Interviewer: The target is the HTH-type transcriptional repressor AllR from Enterobacterales, possibly only one domain of it. Its sequence: MSEKINRSVARALDMLELVAASKNELTITEISKQLGIPKSTTFDILYTLLDKGYLEQANEKQKSFKLGVKLFQTGACYLEQTPFHNVAHAMLEKLAEIAGETVFLALLNNDELVYFDKVESPNSVRTSARIGSNNPLYCTGLGKAILATLPDDEVKTILARTGGLQAITPYTVTDEAKFFAILNQARQQGYAIDDREHNAEVFCLAAPVYNFRGKVYAAISVASLFNKINQQPEKIAALGQMISDTALELSQRIGYRGQQLYSDFRQ
The binder is a nanobody, a single antibody domain, numbered here straight along its chain. Its starting sequence: EVQLVESGGGQVETGGSLRLSCQASGSISDIEMLAWFRQRPGKEREFVATIFRIGDATTYGSSVKGRFTISRDNAKSTVYLQMNSLKPEDTAVYYCYALLGDTPSWGQGTQVTVSS
Where does it sit?

Designer: Mostly on target helices. The binder's F52, in CDR2, lies against I98, L239 and M242, a greasy patch, with T50 and A57 beside it. Around that patch are charged target residues: K94, E97, E234, K235 and D245. The binder's M33, in CDR1, meets K235 and A238, while its CDR3 reaches E234 through Y97 and the loop residue Q232 through L99 and D102. The framework helps too: K65 forms a salt bridge with D245. Structures and binding outcomes alike are computed estimates, and only experiments could confirm them.

Interviewer: The first step is L99->F, in CDR3. Is this a worse binder after the replacement than the incumbent is?

Designer: Yes, it is predicted to bind far worse, so the starting design stays the incumbent. L99 packs against Q232. With F99, the model finds no placement it can trust, so there are no new contacts to interpret. Phenylalanine is bulkier than leucine, and the extra size may not fit here.

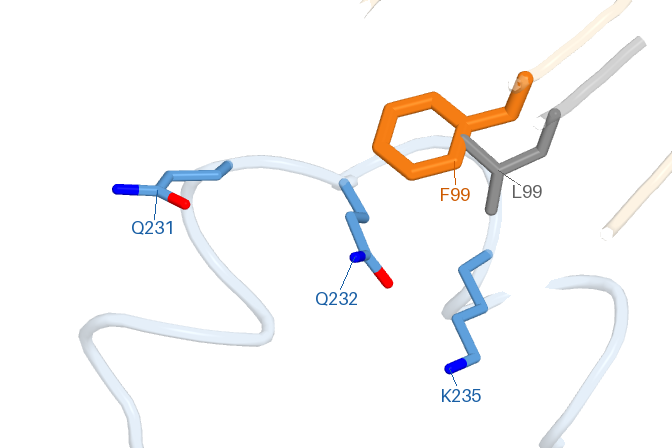
L99->F in close-up, with the old side chain gray, the new one orange, and target residues Q231, Q232 and K235 blue. Only one of the repeated predictions is pictured each time, with dashes for its possible hydrogen bonds; the text counts only contacts that most of the models share.

Interviewer: Next, E32->D in CDR1. Would the binder bind better or worse?

Designer: Neither; the prediction is about the same, and the incumbent is kept. Neither E32 nor D32 holds a steady contact with the target. The replacement also keeps the negative charge and only shortens the side chain, so a small effect is unsurprising.

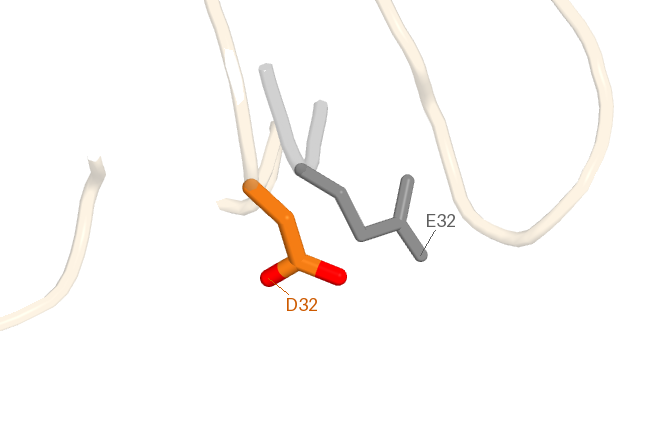
E32->D in close-up, with no target residue close enough to be drawn.

Interviewer: Now I54->R, in CDR2. Is the interaction with the target likely to be reinforced?

Designer: Yes, strongly reinforced, according to the prediction, and R54 is carried forward. I54 lies against the target's E97 and I98, and R54 touches the same two. A plausible reason is charge: arginine is positive and E97 negative, while the carbon part of the side chain can still lie against I98. M33 also gains a contact with E234.

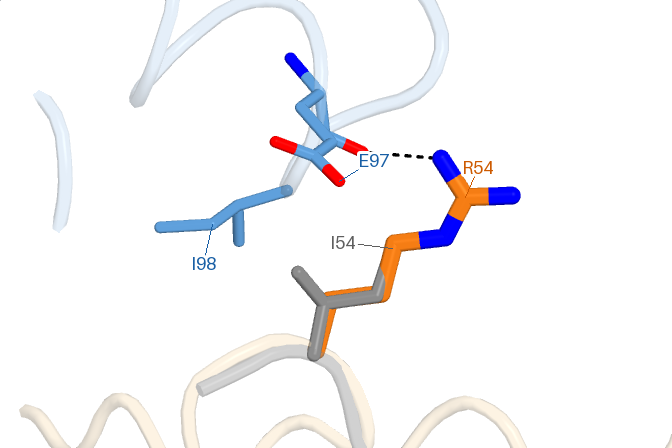
I54->R in close-up, with target residues E97 and I98.

Interviewer: With R54 in place, the next step is M33->I in CDR1. Is this a worse binder than the incumbent?

Designer: Yes, it is predicted to bind worse, a plain loss but not a collapse. The incumbent keeps M33. That methionine spans E234, K235 and A238, whereas I33 keeps only K235. Isoleucine is greasy too, but its shorter, branched side chain probably covers less of this surface. L99 picks up a contact with K235, which doesn't appear to make up the difference.

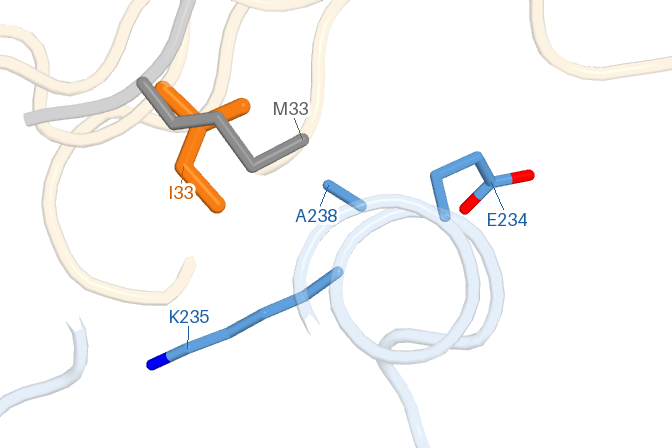
M33->I in close-up, with target residues E234, K235 and A238.

Interviewer: And M33->Y at the same position: better or worse?

Designer: Much worse, by the prediction, so M33 stays. This time the modelled complex is too uncertain to read contacts from Y33. Tyrosine is larger and more rigid than methionine, so crowding is a reasonable suspicion. Taken with the isoleucine result, the position seems to favor methionine's long, flexible side chain.

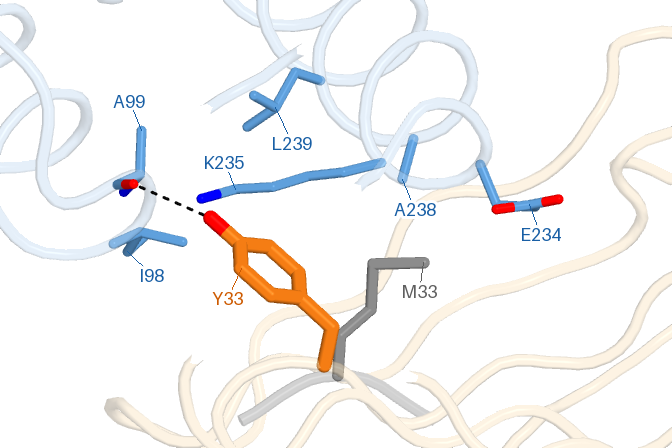
M33->Y in close-up, with target residues I98, A99, E234, K235, A238 and L239.

Interviewer: Moving to CDR3, the step is D102->K. Is the interaction likely to be reinforced?

Designer: No, it is likely to be badly undermined, the model predicts, and the incumbent is unchanged. D102 makes a hydrogen bond to the target's Q232. K102 loses it and only grazes Q231 and Q232. The replacement also swaps a negative charge for a positive one on a longer side chain, which may suit this spot poorly. M33 loses its contact with E234 as well, while T59 gains one with A238.

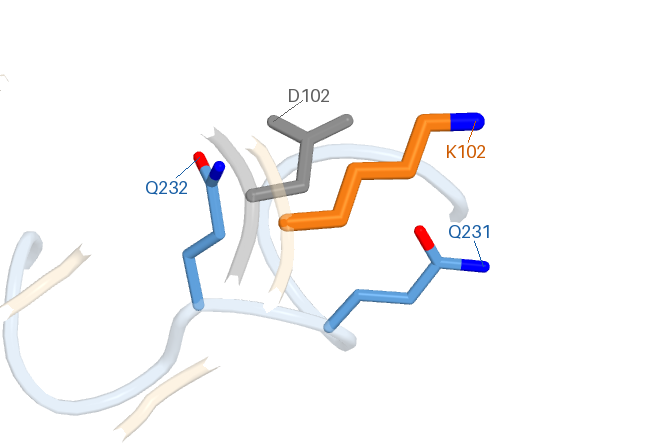
D102->K in close-up, with target residues Q231 and Q232.

Interviewer: Back to CDR2 for F52->Y. Does that make a worse binder than the incumbent?

Designer: Yes, far worse as predicted, and F52 remains. In the incumbent, F52 touches I98, A238, L239 and M242, all of them nonpolar. Y52 gives no reliable modelled pose. Tyrosine is nearly the same shape but adds a polar hydroxyl, which could be costly against such a greasy surface.

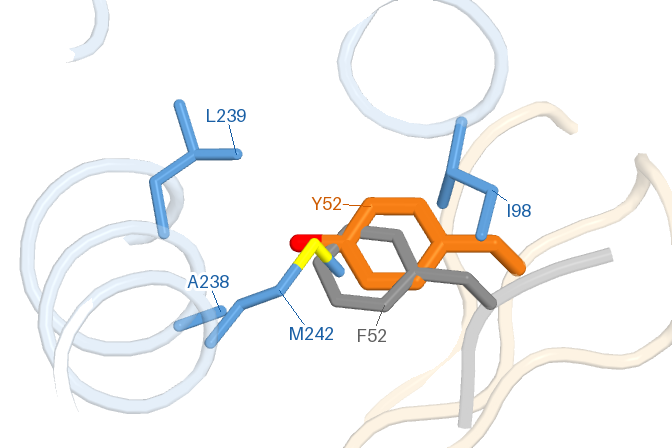
F52->Y in close-up, with target residues I98, A238, L239 and M242.

Interviewer: Then T50->Y, also in CDR2. Better or worse?

Designer: Worse again, and by a large margin in the prediction, so the incumbent keeps T50. That small residue lies against A238. With Y50 the model can't place the binder dependably. The likely problem is size: an aromatic ring needs far more room than threonine does.

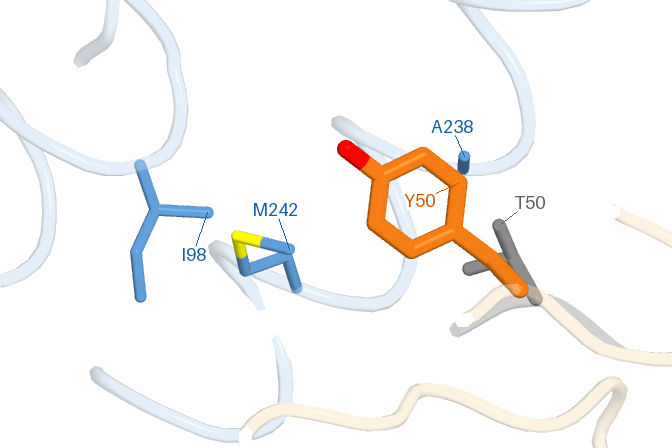
T50->Y in close-up, with target residues I98, A238 and M242.

Interviewer: In CDR3, consider Y97->K. Given the negative E234 opposite, is the interaction likely to be reinforced?

Designer: No, likely undermined, and the predicted loss is large. Y97 stays. Its ring lies against E234, and on charge alone lysine might look attractive there. But K97 yields no trustworthy pose, so whether it ever meets E234 is unclear. Losing the aromatic ring may matter more than gaining a positive charge.

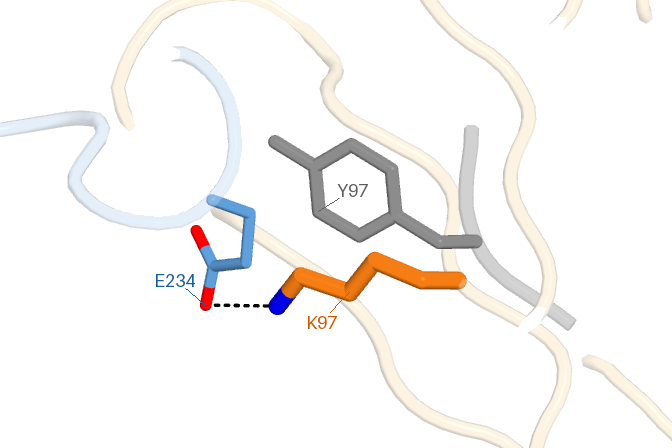
Y97->K in close-up, with target residue E234.

Interviewer: D102 comes up again, this time as D102->N. Is it a worse binder than the incumbent?

Designer: Yes, predicted to be far worse, so D102 is retained. The contacts don't explain this one: N102 still makes a hydrogen bond to Q232. What asparagine shares with the failed lysine is the loss of aspartate's negative charge. That charge may therefore matter, though no contact shows how.

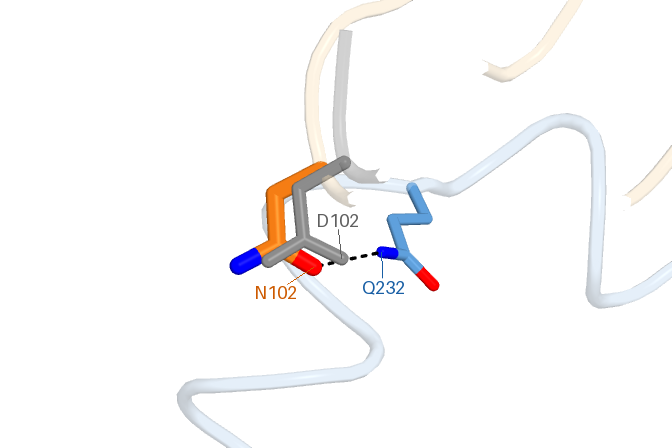
D102->N in close-up, with target residue Q232.

Interviewer: What about Y97->F? Would the binder bind better or worse?

Designer: Better, by a plain margin in the prediction, and F97 joins R54 in the incumbent. Both Y97 and F97 lie against E234, so the listed contact is the same. The replacement keeps the ring and removes only the hydroxyl, which suggests that the hydroxyl isn't needed here and may carry a small cost.

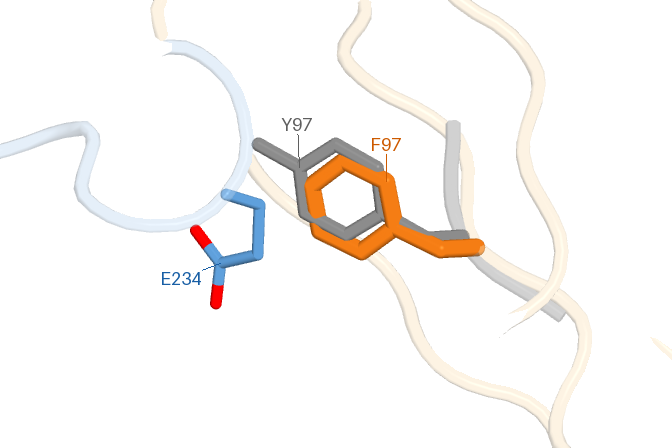
Y97->F in close-up, with target residue E234.

Interviewer: With F97 present, R54->I restores the original CDR2 residue. Is the interaction likely to be reinforced?

Designer: No, likely left as is: the prediction is about the same, and the incumbent keeps R54. Arginine has a salt bridge with E97 here. I54 gives that up but touches both E97 and I98, so greasy contact may stand in for charge. F52 loses its contact with A238. This tempers the earlier result: arginine's large predicted gain doesn't reappear as a large loss when it is removed, so its value may depend on the rest of the design, or be uncertain.

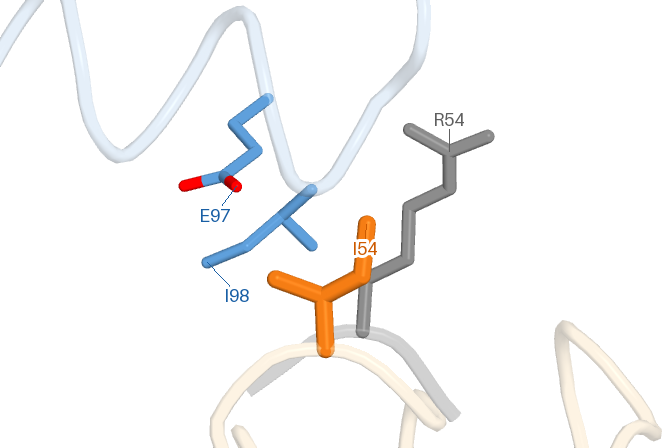
R54->I in close-up, with target residues E97 and I98.

Interviewer: F52 again, now F52->E. Is this a worse binder than the incumbent?

Designer: Yes, far worse in the prediction, and F52 holds its place. The model has no firm pose for E52. A negative charge is a poor match for the nonpolar I98, A238, L239 and M242 that phenylalanine covers, which probably accounts for the loss.

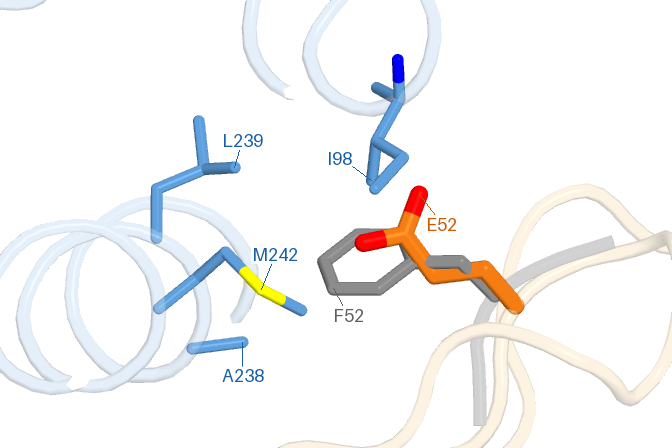
F52->E in close-up, with the variant laid onto the earlier design's pose beside target residues I98, A238, L239 and M242.

Interviewer: F52->L at least stays greasy. Better or worse?

Designer: Still far worse, the model predicts, so the incumbent doesn't change. L52 keeps M242 but loses I98, A238 and L239, and M33 lets go of A238. Leucine is smaller and has no ring, so it likely fills less of the patch. Being greasy is apparently not enough at this position.

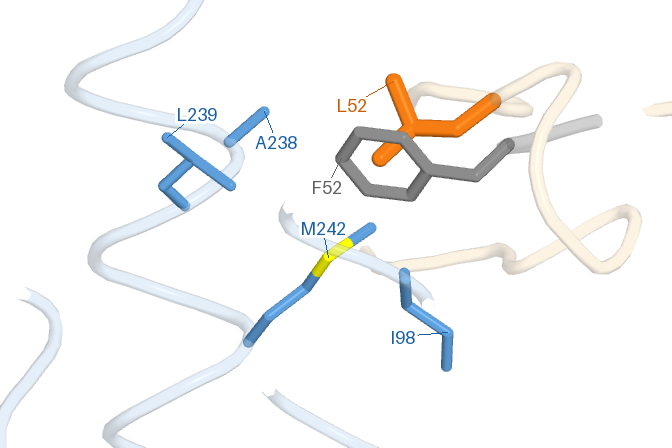
F52->L in close-up, with target residues I98, A238, L239 and M242.

Interviewer: Next door is G55->L. Is the interaction likely to be reinforced?

Designer: Yes, likely reinforced, with a plain predicted gain, and L55 is carried forward. G55 has no steady contact with the target, while L55 reaches K94, E97 and I98. Glycine has no side chain to offer, so leucine probably helps by adding greasy surface where there was none.

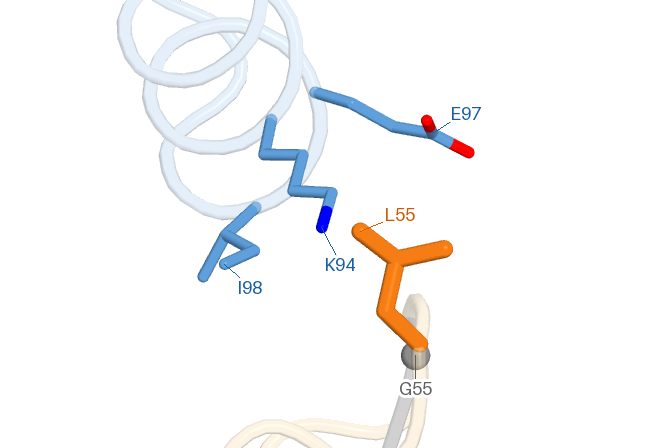
G55->L in close-up, with target residues K94, E97 and I98.

Interviewer: T50 returns with T50->V. Is the binder worse than the incumbent?

Designer: No, it is predicted to bind about the same, and the incumbent keeps T50. Threonine and valine are similar in size, and both touch A238. The hydroxyl therefore seems dispensable, which fits the idea that tyrosine's trouble here is bulk.

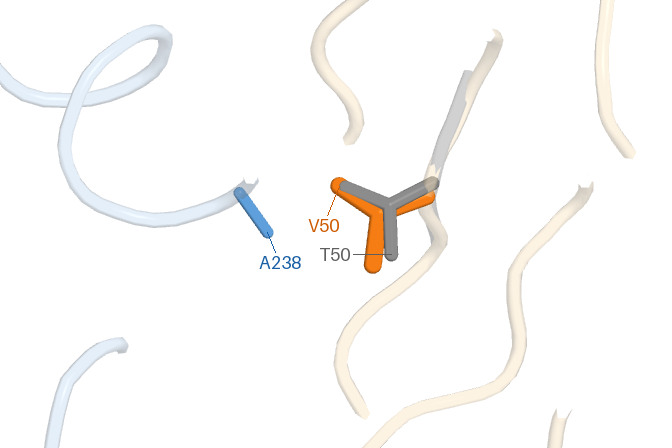
T50->V in close-up, with target residue A238.

Interviewer: And A57->V, also in CDR2: better or worse?

Designer: Far worse, according to the prediction, so A57 stays. The contacts don't readily explain the size of that loss. V57 keeps I98 and adds M242, and R54 gains a salt bridge with E97. Against that, M33 loses E234 and L55 loses E97. Valine's extra bulk may disturb its neighbors, but that is only a guess.

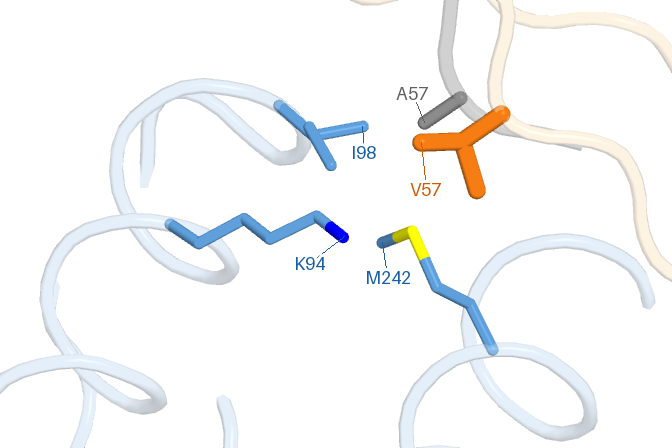
A57->V in close-up, with target residues K94, I98 and M242.

Interviewer: Which design stands as the overall best?

Designer: The incumbent with R54, L55 and F97, predicted to bind far better than the starting design. Its sequence: EVQLVESGGGQVETGGSLRLSCQASGSISDIEMLAWFRQRPGKEREFVATIFRRLDATTYGSSVKGRFTISRDNAKSTVYLQMNSLKPEDTAVYYCFALLGDTPSWGQGTQVTVSS

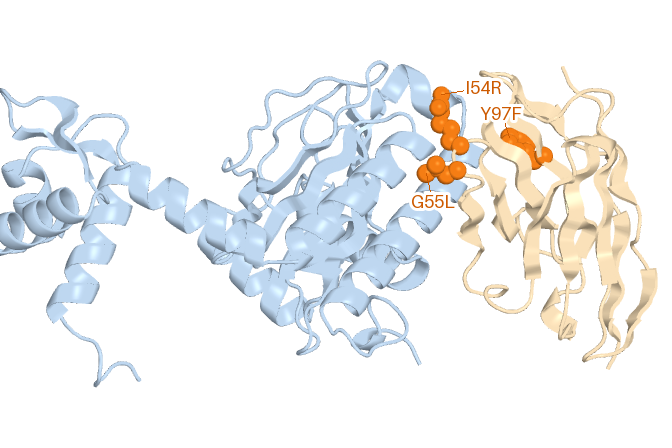
The whole final complex, with the target pale blue, the binder pale orange, and the side chains that differ from the start as orange spheres.

Interviewer: So what does this target want from a binder?

Designer: The predictions favor a greasy center with a well-fitted rim. At the center, keep phenylalanine at 52 against I98, A238, L239 and M242; tyrosine, leucine and glutamate all fare far worse. Beside it, keep 50 small, as threonine or valine, and leave alanine at 57. Leucine at 55 adds useful cover over K94, E97 and I98.

At the rim, methionine suits 33 better than isoleucine or tyrosine. Position 97 favors an aromatic ring against E234, with phenylalanine ahead of tyrosine and lysine to be avoided. Keep aspartate at 102, since a hydrogen bond to Q232 alone doesn't rescue asparagine. Keep leucine at 99 rather than phenylalanine. Position 54 accepts arginine or isoleucine, and the advantage of arginine remains uncertain.

T59 and K65, which both reach D245, and the framework residues F37, F47 and W106 also touch the target, but no step tests them. Above all, avoid adding bulk where the fit is already close, or polar groups against the greasy patch.